# Pairing a minibinder with the edge strand of a phospholipid N-methyltransferase

A tryptophan in a loop just beyond an exposed β-strand is the landmark of this site on a phospholipid N-methyltransferase from Thermoactinomycetaceae. The starting design, a 72-residue minibinder, gathered several side chains around it.

Target sequence: MILERAKFIHKFVQSPREIGSITPSSRFLAHAMLKDIPWNQMKTIVELGAGTGVFTREIAKKVSLPTQTLIFEQDDDLRKDLEGQIPQFTYLKKAEELNHTLKQLHIPNVDAIISGLPFSNFSQSFTQEILDQVQSSLSENGSFITYQYSLHLRKELKNRFKNVQIDFVPWNLPPTFVYICTH

Starting design: MKEKFRLKGPSARLFESKEELVKWAKLVFKSLLELLEYNDNVDFELGAYYDKEKGRPGLSIISEEVKEEEEE

Predicted complex (target, then binder):
Amino acid sequence: MILERAKFIHKFVQSPREIGSITPSSRFLAHAMLKDIPWNQMKTIVELGAGTGVFTREIAKKVSLPTQTLIFEQDDDLRKDLEGQIPQFTYLKKAEELNHTLKQLHIPNVDAIISGLPFSNFSQSFTQEILDQVQSSLSENGSFITYQYSLHLRKELKNRFKNVQIDFVPWNLPPTFVYICTH
Amino acid sequence: MKEKFRLKGPSARLFESKEELVKWAKLVFKSLLELLEYNDNVDFELGAYYDKEKGRPGLSIISEEVKEEEEE
Repeated sequence: MILERAKFIHKFVQSPREIGSITPSSRFLAHAMLKDIPWNQMKTIVELGAGTGVFTREIAKKVSLPTQTLIFEQDDDLRKDLEGQIPQFTYLKKAEELNHTLKQLHIPNVDAIISGLPFSNFSQSFTQEILDQVQSSLSENGSFITYQYSLHLRKELKNRFKNVQIDFVPWNLPPTFVYICTH
Repeated sequence: MKEKFRLKGPSARLFESKEELVKWAKLVFKSLLELLEYNDNVDFELGAYYDKEKGRPGLSIISEEVKEEEEE
């Protein structure tokens, strides 16, 4: 099963539909991640791990001034490409510098943090470092929204947040769990 | 700590072929089994069917939260 899943995912990833745009399957994930955010009430939004910008472009369709949007992406080429596409957002490199960045920009807290970070690939200590900063930077009514392909992060999030909602997105490739966490 | 579960997206999807459906069903079922290891309050049904109107095979997911009054 694990080997079959890996081959199955690899075959779909090689599809032309995965080149830099929303595919039919990724629209279910984007919907699950973004639909319940009250966009007209957001003062500051953060995306961690923007990648090729699938969610970044969807966020750009939904936000309007004066909402401030900060995009963290460690890959220099990906970040520069996104900045060229959506120059009105603020682009930053290191997710682990979230709190430092917020202080430098005089932003007291964040209303939504949307994460595509691959926590399953991080060391426990780095995961804890990122989640510490997420927890401390969220506003009282703010939401941390992240997706993972497994439930391995579940215990850590339940230990850190009073409320954890898990949405299962069966029609994304691969099928995906979305965590929505609030204080 | 409170944990809630929701299914997002339509409750059913049609596929171009039975082969595509089977591959997708294996991935979905693996994820549902993982969920059941950690959450006793949600029941799942995964069904395969043929949609005669559209002429295509389909996969459905039916899920319900198990509540205390429903268990009595």

The binder's first strand paired with target residues K162 to F168, leading toward that tryptophan, W171. Its first helix covered target L151, F168, P170 and F177. In each step, a script made one or more swaps in the template, the best design so far. All structures and binding outcomes here were predicted by computer, not measured.

## The paired strand and its neighbouring helix

Step 1 combined R6I, L32N and Y38F, for a large predicted loss. Binder R6, in the first strand, had formed salt bridges with target D36 and D167. In the helix, L32 had rested on target F168, and Y38 on target L151 and R154. The variant could not be placed reliably on the target, so the cause remained open.

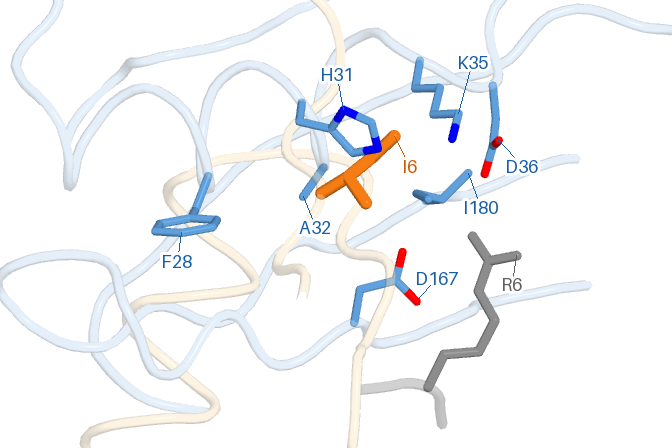
R6I overlaid on the earlier pose near target D36 and D167, with the old side chain gray, the new one orange and target residues blue. Throughout, dashed lines are the polar contacts of just the one model drawn; the text counts only contacts that most of the models share.

Step 2, K4T, was predicted to boost binding and became the template. The pose shifted, but this strand position kept its backbone hydrogen bonds to target V164 and I166. The contacts did not explain the gain, though threonine's β-branched side chain generally suits strands.

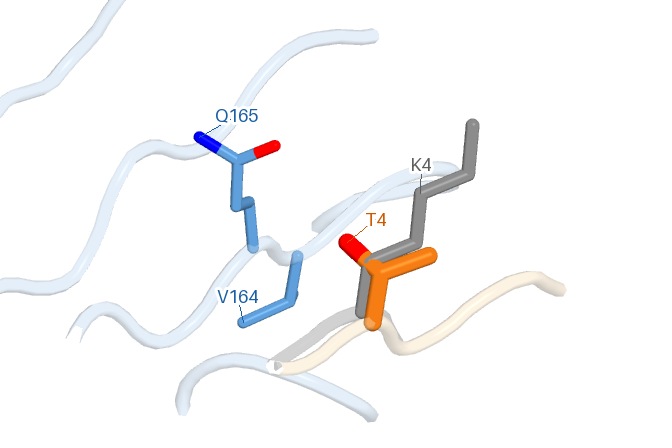
K4T beside target V164 and Q165, with the old binder overlaid on the new pose.

Step 3 brought R6M, E34D and E45Q, which were predicted to diminish binding sharply. Methionine preserved the strand pairing but could not form arginine's salt bridges. In the helix, E34 had touched target S150 and hydrogen-bonded to the backbone of L151, which the shorter aspartate only grazed. Binder position 45, in the third strand, had no lasting contact either way.

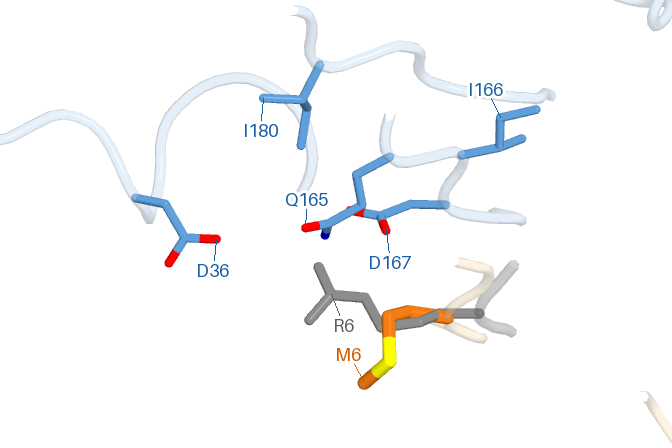
R6M near target D36, Q165 and D167.

In step 4, R6Q alone gave a predicted loss. The backbone bonds to target I166 and F168 survived, while the salt bridges and the packing against target Q165 and D167 disappeared. This suggested that a polar side chain could not replace a positive charge here.

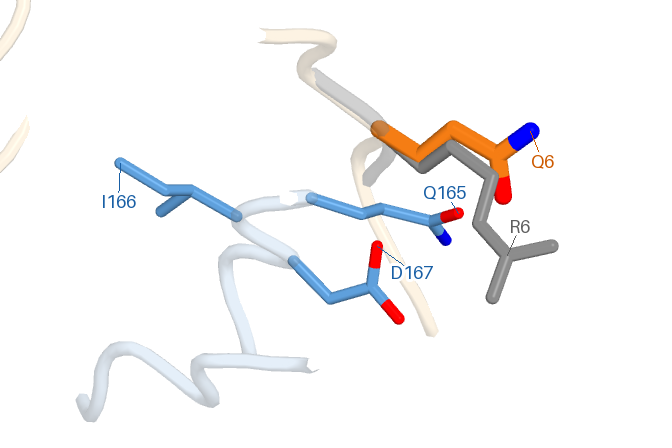
R6Q near target Q165, I166 and D167, with the old binder overlaid on the new pose.

Step 5 tried E3D, F5H and L46Q, and the predicted loss was large. Binder E3 had formed salt bridges with target R154 and K158, whereas aspartate reached only K158. Histidine, like F5 before it, just brushed target I166, and position 46 stayed off the interface. Backbone bonds from binder K2 and T4 were also lost, suggesting that the start of the strand had peeled away.

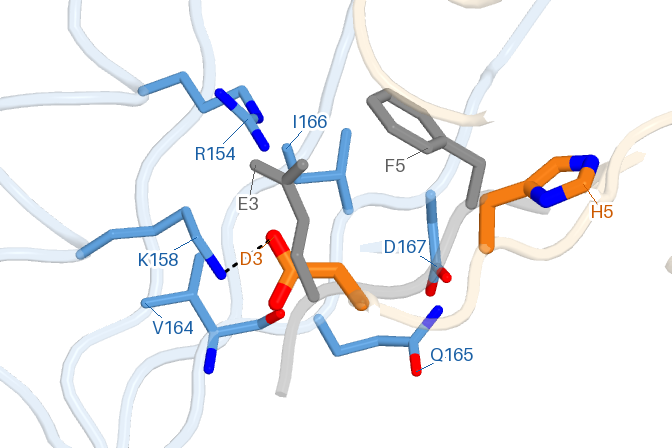
E3D and F5H near target R154, K158 and I166.

Step 6, with L27V, E34D and E45R, was predicted to diminish binding. The helix still met target P175 through valine, and position 45 made no lasting contact. Aspartate again lost the hydrogen bond to target L151, making its shorter reach a plausible but unisolated cause.

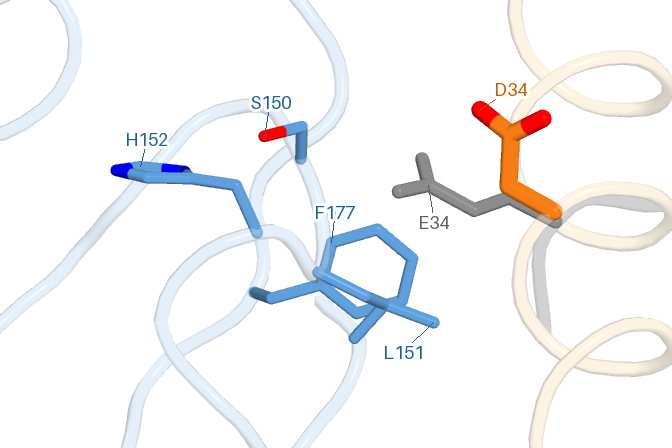
E34D near target S150, L151 and F177.

## Around the tryptophan loop and along the strand

Step 7 combined K8Y, R13Y, W24R and S31G, and a predicted gain made this the new template. Binder K8 had sat close to target K35, a like charge. Tyrosine removed that pairing and spread across target H31, A32, K35, D167 and V169. In the second strand, Y13 kept arginine's contact with target W171 and added others, including F28.

In the helix, R24 hydrogen-bonded to the backbone of target W171, where W24 had bonded to that of P170. Glycine gave up most of serine's contact with target F168 and F177, and binder L35 now lay against both, although R6 lost its bridge to target D36. Broader aromatic packing may have helped, but no swap could be credited alone.

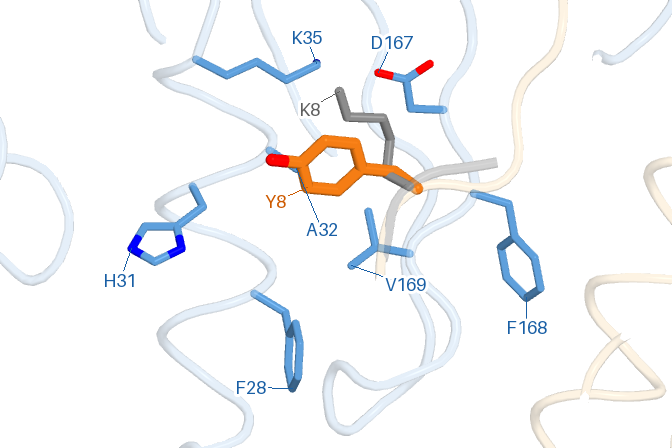
K8Y among target H31, A32, K35, D167 and V169.

Step 8 introduced K2E, E3W and V28L, for a large predicted loss. Binder position 2 lost its backbone bond to target K162. Tryptophan lay against target R154, K158, V164 and I166 but gave up glutamate's salt bridges. In the helix, leucine extended valine's contact with target P170 to F168 and W171. The extra packing apparently did not make up for the lost polar interactions.

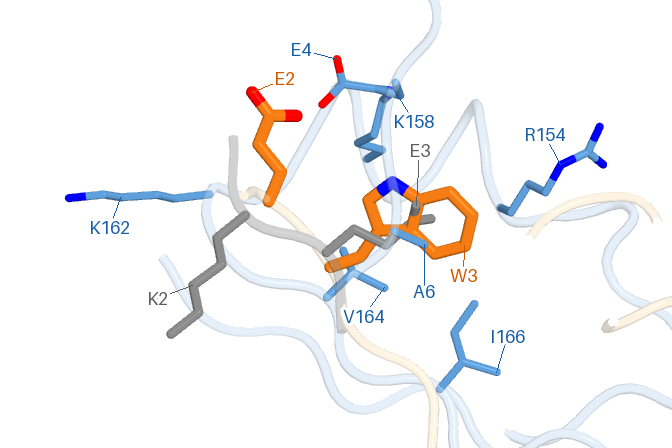
E3W and K2E near target R154, K158, K162 and V164.

E3N, F5K and L35F, in step 9, were predicted to diminish binding. Asparagine lost the salt bridges to target R154 and K158, lysine lost the contact with target I166, and binder K2 came unpaired. In the helix, F35 added target I166 to leucine's partners, so the trouble more likely lay in the strand.

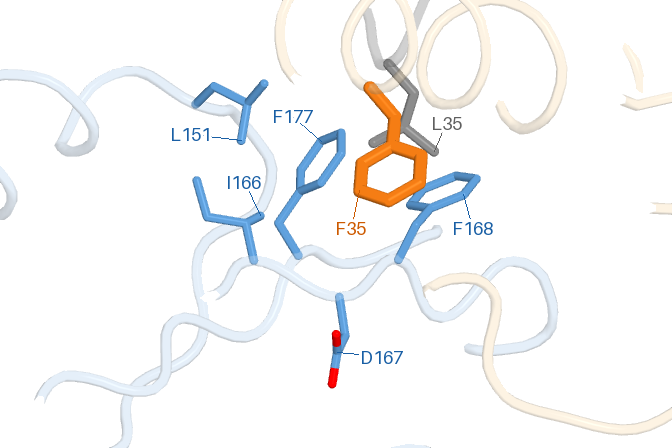
L35F near target I166, F168 and F177.

Step 10 made Y8E, P10F and E34Q, with a predicted loss. Glutamate gained a salt bridge to target K35, but left H31 and approached the like-charged D167. With opposite charges so close together, this patch may suit a neutral ring better than either charge. In the binder's loop, F10 gave up proline's packing on target F28 and W171 for E18 and I19. Q34 kept all of glutamate's contacts.

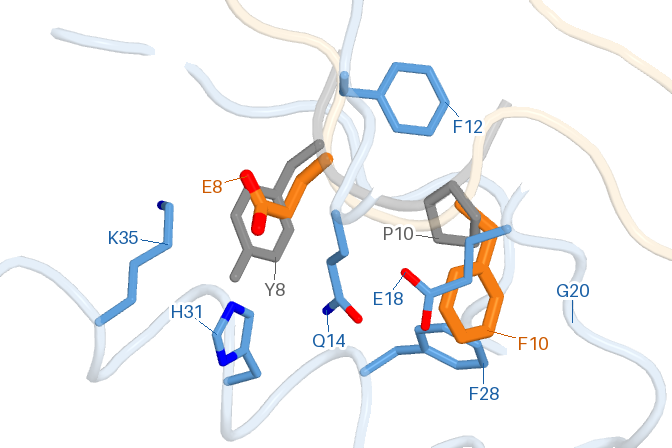
Y8E and P10F near target E18, F28, H31 and K35.

## The rim of the interface

Step 11, A12E, left predicted binding about the same, and the template stood. In the binder's second strand, alanine had touched target P16, whereas glutamate only skimmed target E18 and W171. The position appeared tolerant.

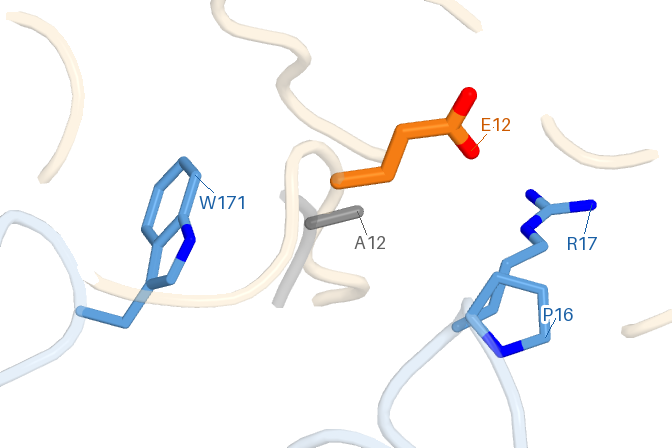
A12E near target P16, R17 and W171.

E65A, in step 12, was likewise predicted to be neutral and was not kept. This binder loop position went from no lasting contact to brushing target F8 and H10. Binder T4 and F5 also picked up contacts near the target's N-terminus, without evident benefit.

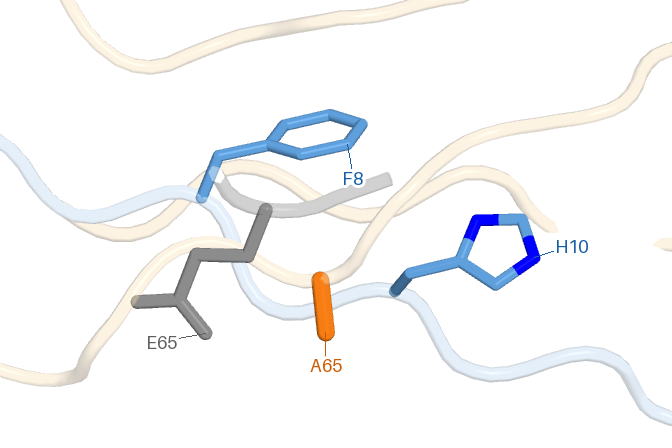
E65A near target F8 and H10, with the old binder overlaid on the new pose.

Step 13, N41S, made no appreciable difference to predicted binding, so the template stayed. Asparagine, in a binder loop, had only grazed target R5, leaving serine little to lose.

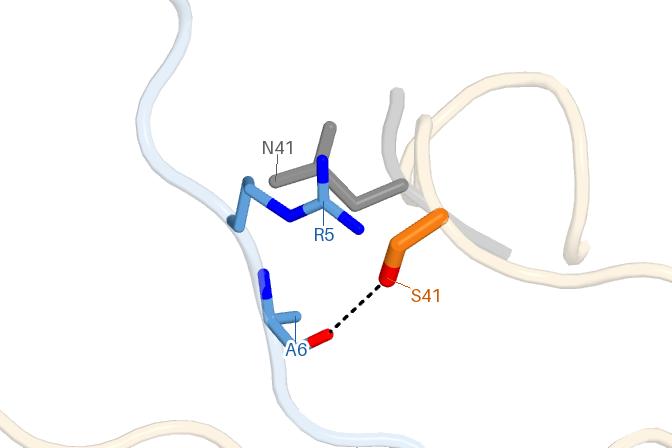
N41S near target R5 and A6.

## The centre of the strand and the end of the helix

Step 14 combined R6Y, E34R and I61W, which were predicted to diminish binding greatly. R6 had bridged to target D167, E34 had bonded to target L151, and I61, in the fourth strand, had rested on target P170 and W171. Altered charge or added bulk could have disturbed these contacts, but no dependable pose emerged to show how.

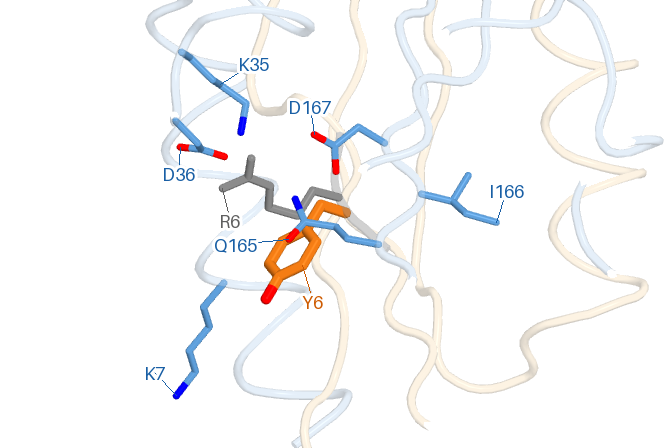
R6Y near target K35, D36 and D167.

Step 15, with L7V, A12E and Y38A, was predicted to boost binding and supplied the next template. Strand position 7 moved its contact from target F168 to P170. In the helix, alanine gave up tyrosine's packing on target L151, but still touched R154 and made a backbone hydrogen bond to it. E12 left target P16 and only skimmed W171. Since A12E had been neutral alone, the other swaps were likelier contributors, perhaps by letting the binder settle differently.

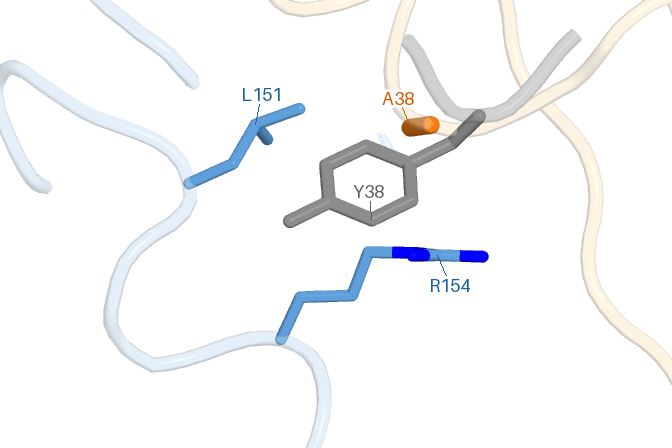
Y38A beside target L151 and R154.

Step 16 added F5L, E45A and S60K, for a predicted gain, and was carried forward as the template. Leucine kept phenylalanine's contact with target I166 but no longer touched R154. Positions 45 and 60, in the third and fourth strands, had no lasting target contact before or after. The contacts offered no clear explanation.

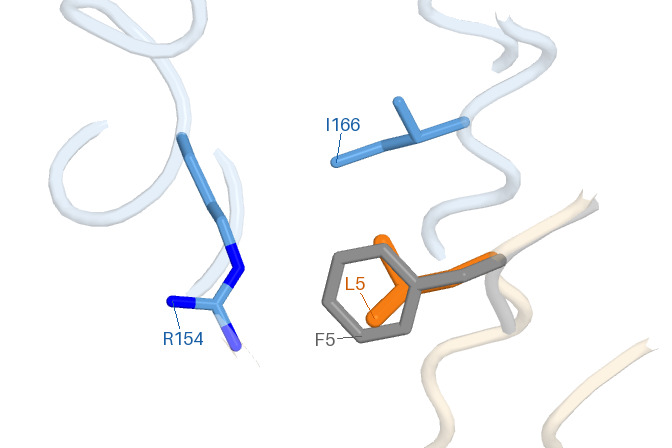
F5L near target R154 and I166, with the old binder overlaid on the new pose.

In step 17, R6F, R24K and S63K produced a large predicted loss. Phenylalanine lay against target I9, H10, Q165 and D167 but lacked the salt bridge. K24 kept the bond to target W171 and added one to N172, while leaving L173. In a binder loop, K63 reached target H10, where serine had made no lasting contact. The missing charge at position 6 was again a likely contributor.

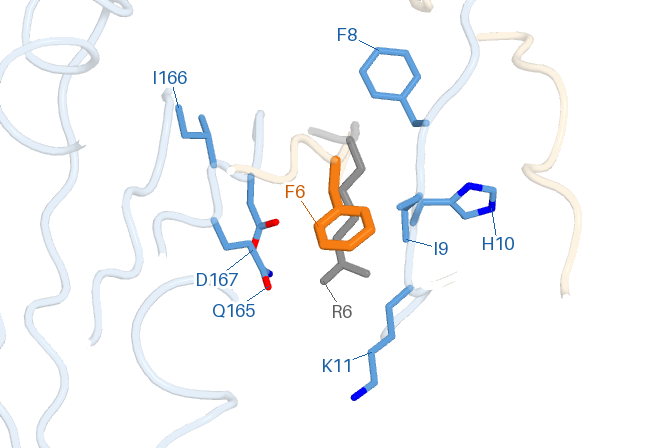
R6F near target I9, H10, Q165 and D167, with the old binder overlaid on the new pose.

Step 18, R6N alone, was predicted to diminish binding. Asparagine kept the strand pairing and even hydrogen-bonded to target D167. As with glutamine, a neutral group seemed a poor substitute for arginine's charge.

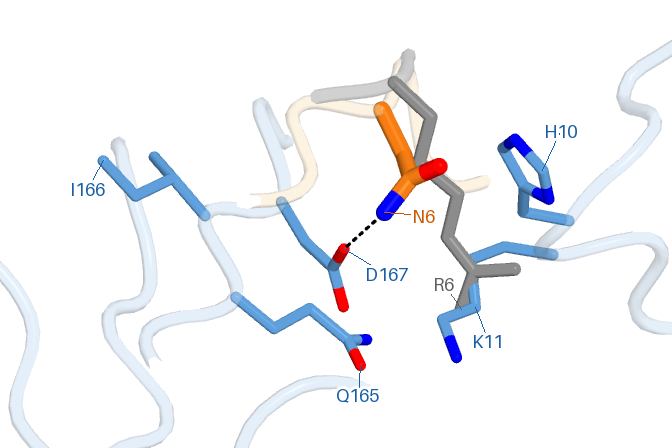
R6N near target K11, Q165 and D167, with the old binder overlaid on the new pose.

## What this target wants from a binder

The best design came from step 16, with a confidently modelled interface and a large predicted gain over the start. It carried K4T, F5L, L7V, K8Y, A12E, R13Y, W24R, S31G, Y38A, E45A and S60K.

Final design: MKETLRVYGPSEYLFESKEELVKRAKLVFKGLLELLEANDNVDFALGAYYDKEKGRPGLKIISEEVKEEEEE

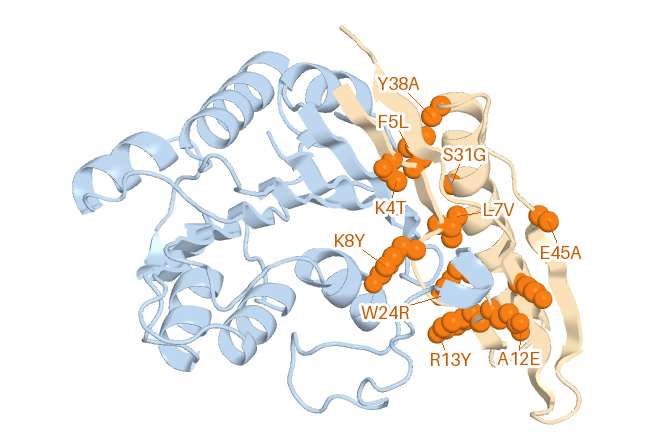
The final complex, with the target pale blue, the binder pale orange and side chains that differ from the start as orange spheres.

The predictions favored a binder strand paired through positions 2, 4, 6 and 8 with target K162, V164, I166 and F168. Single swaps gave the firmest evidence, supporting threonine at position 4 and arginine at position 6, opposite target D167. Every replacement of R6 tried was uncharged, and every design carrying one brought a predicted loss.

Combined swaps gave more tentative support to glutamate at position 3, facing target R154 and K158, leucine at 5 against target I166, and tyrosine at 8 beside target H31 and K35. The favored design surrounded target W171 with the nonpolar surfaces of P10, Y13, F15, L59 and I61, and bonded to its backbone through P10 and R24. Its helix covered target F168, P170, P175 and F177 with aliphatic L27, V28, L32 and L35, reached target L151 with a long polar side chain at 34, and had room for small residues at 31 and 38.

The predictions argued against removing the charge at position 6 and, less firmly, against shortening E34, trading E3's salt bridges for bulk, or unpairing the start of the strand. Single swaps at rim positions 12, 41 and 65 offered no predicted benefit.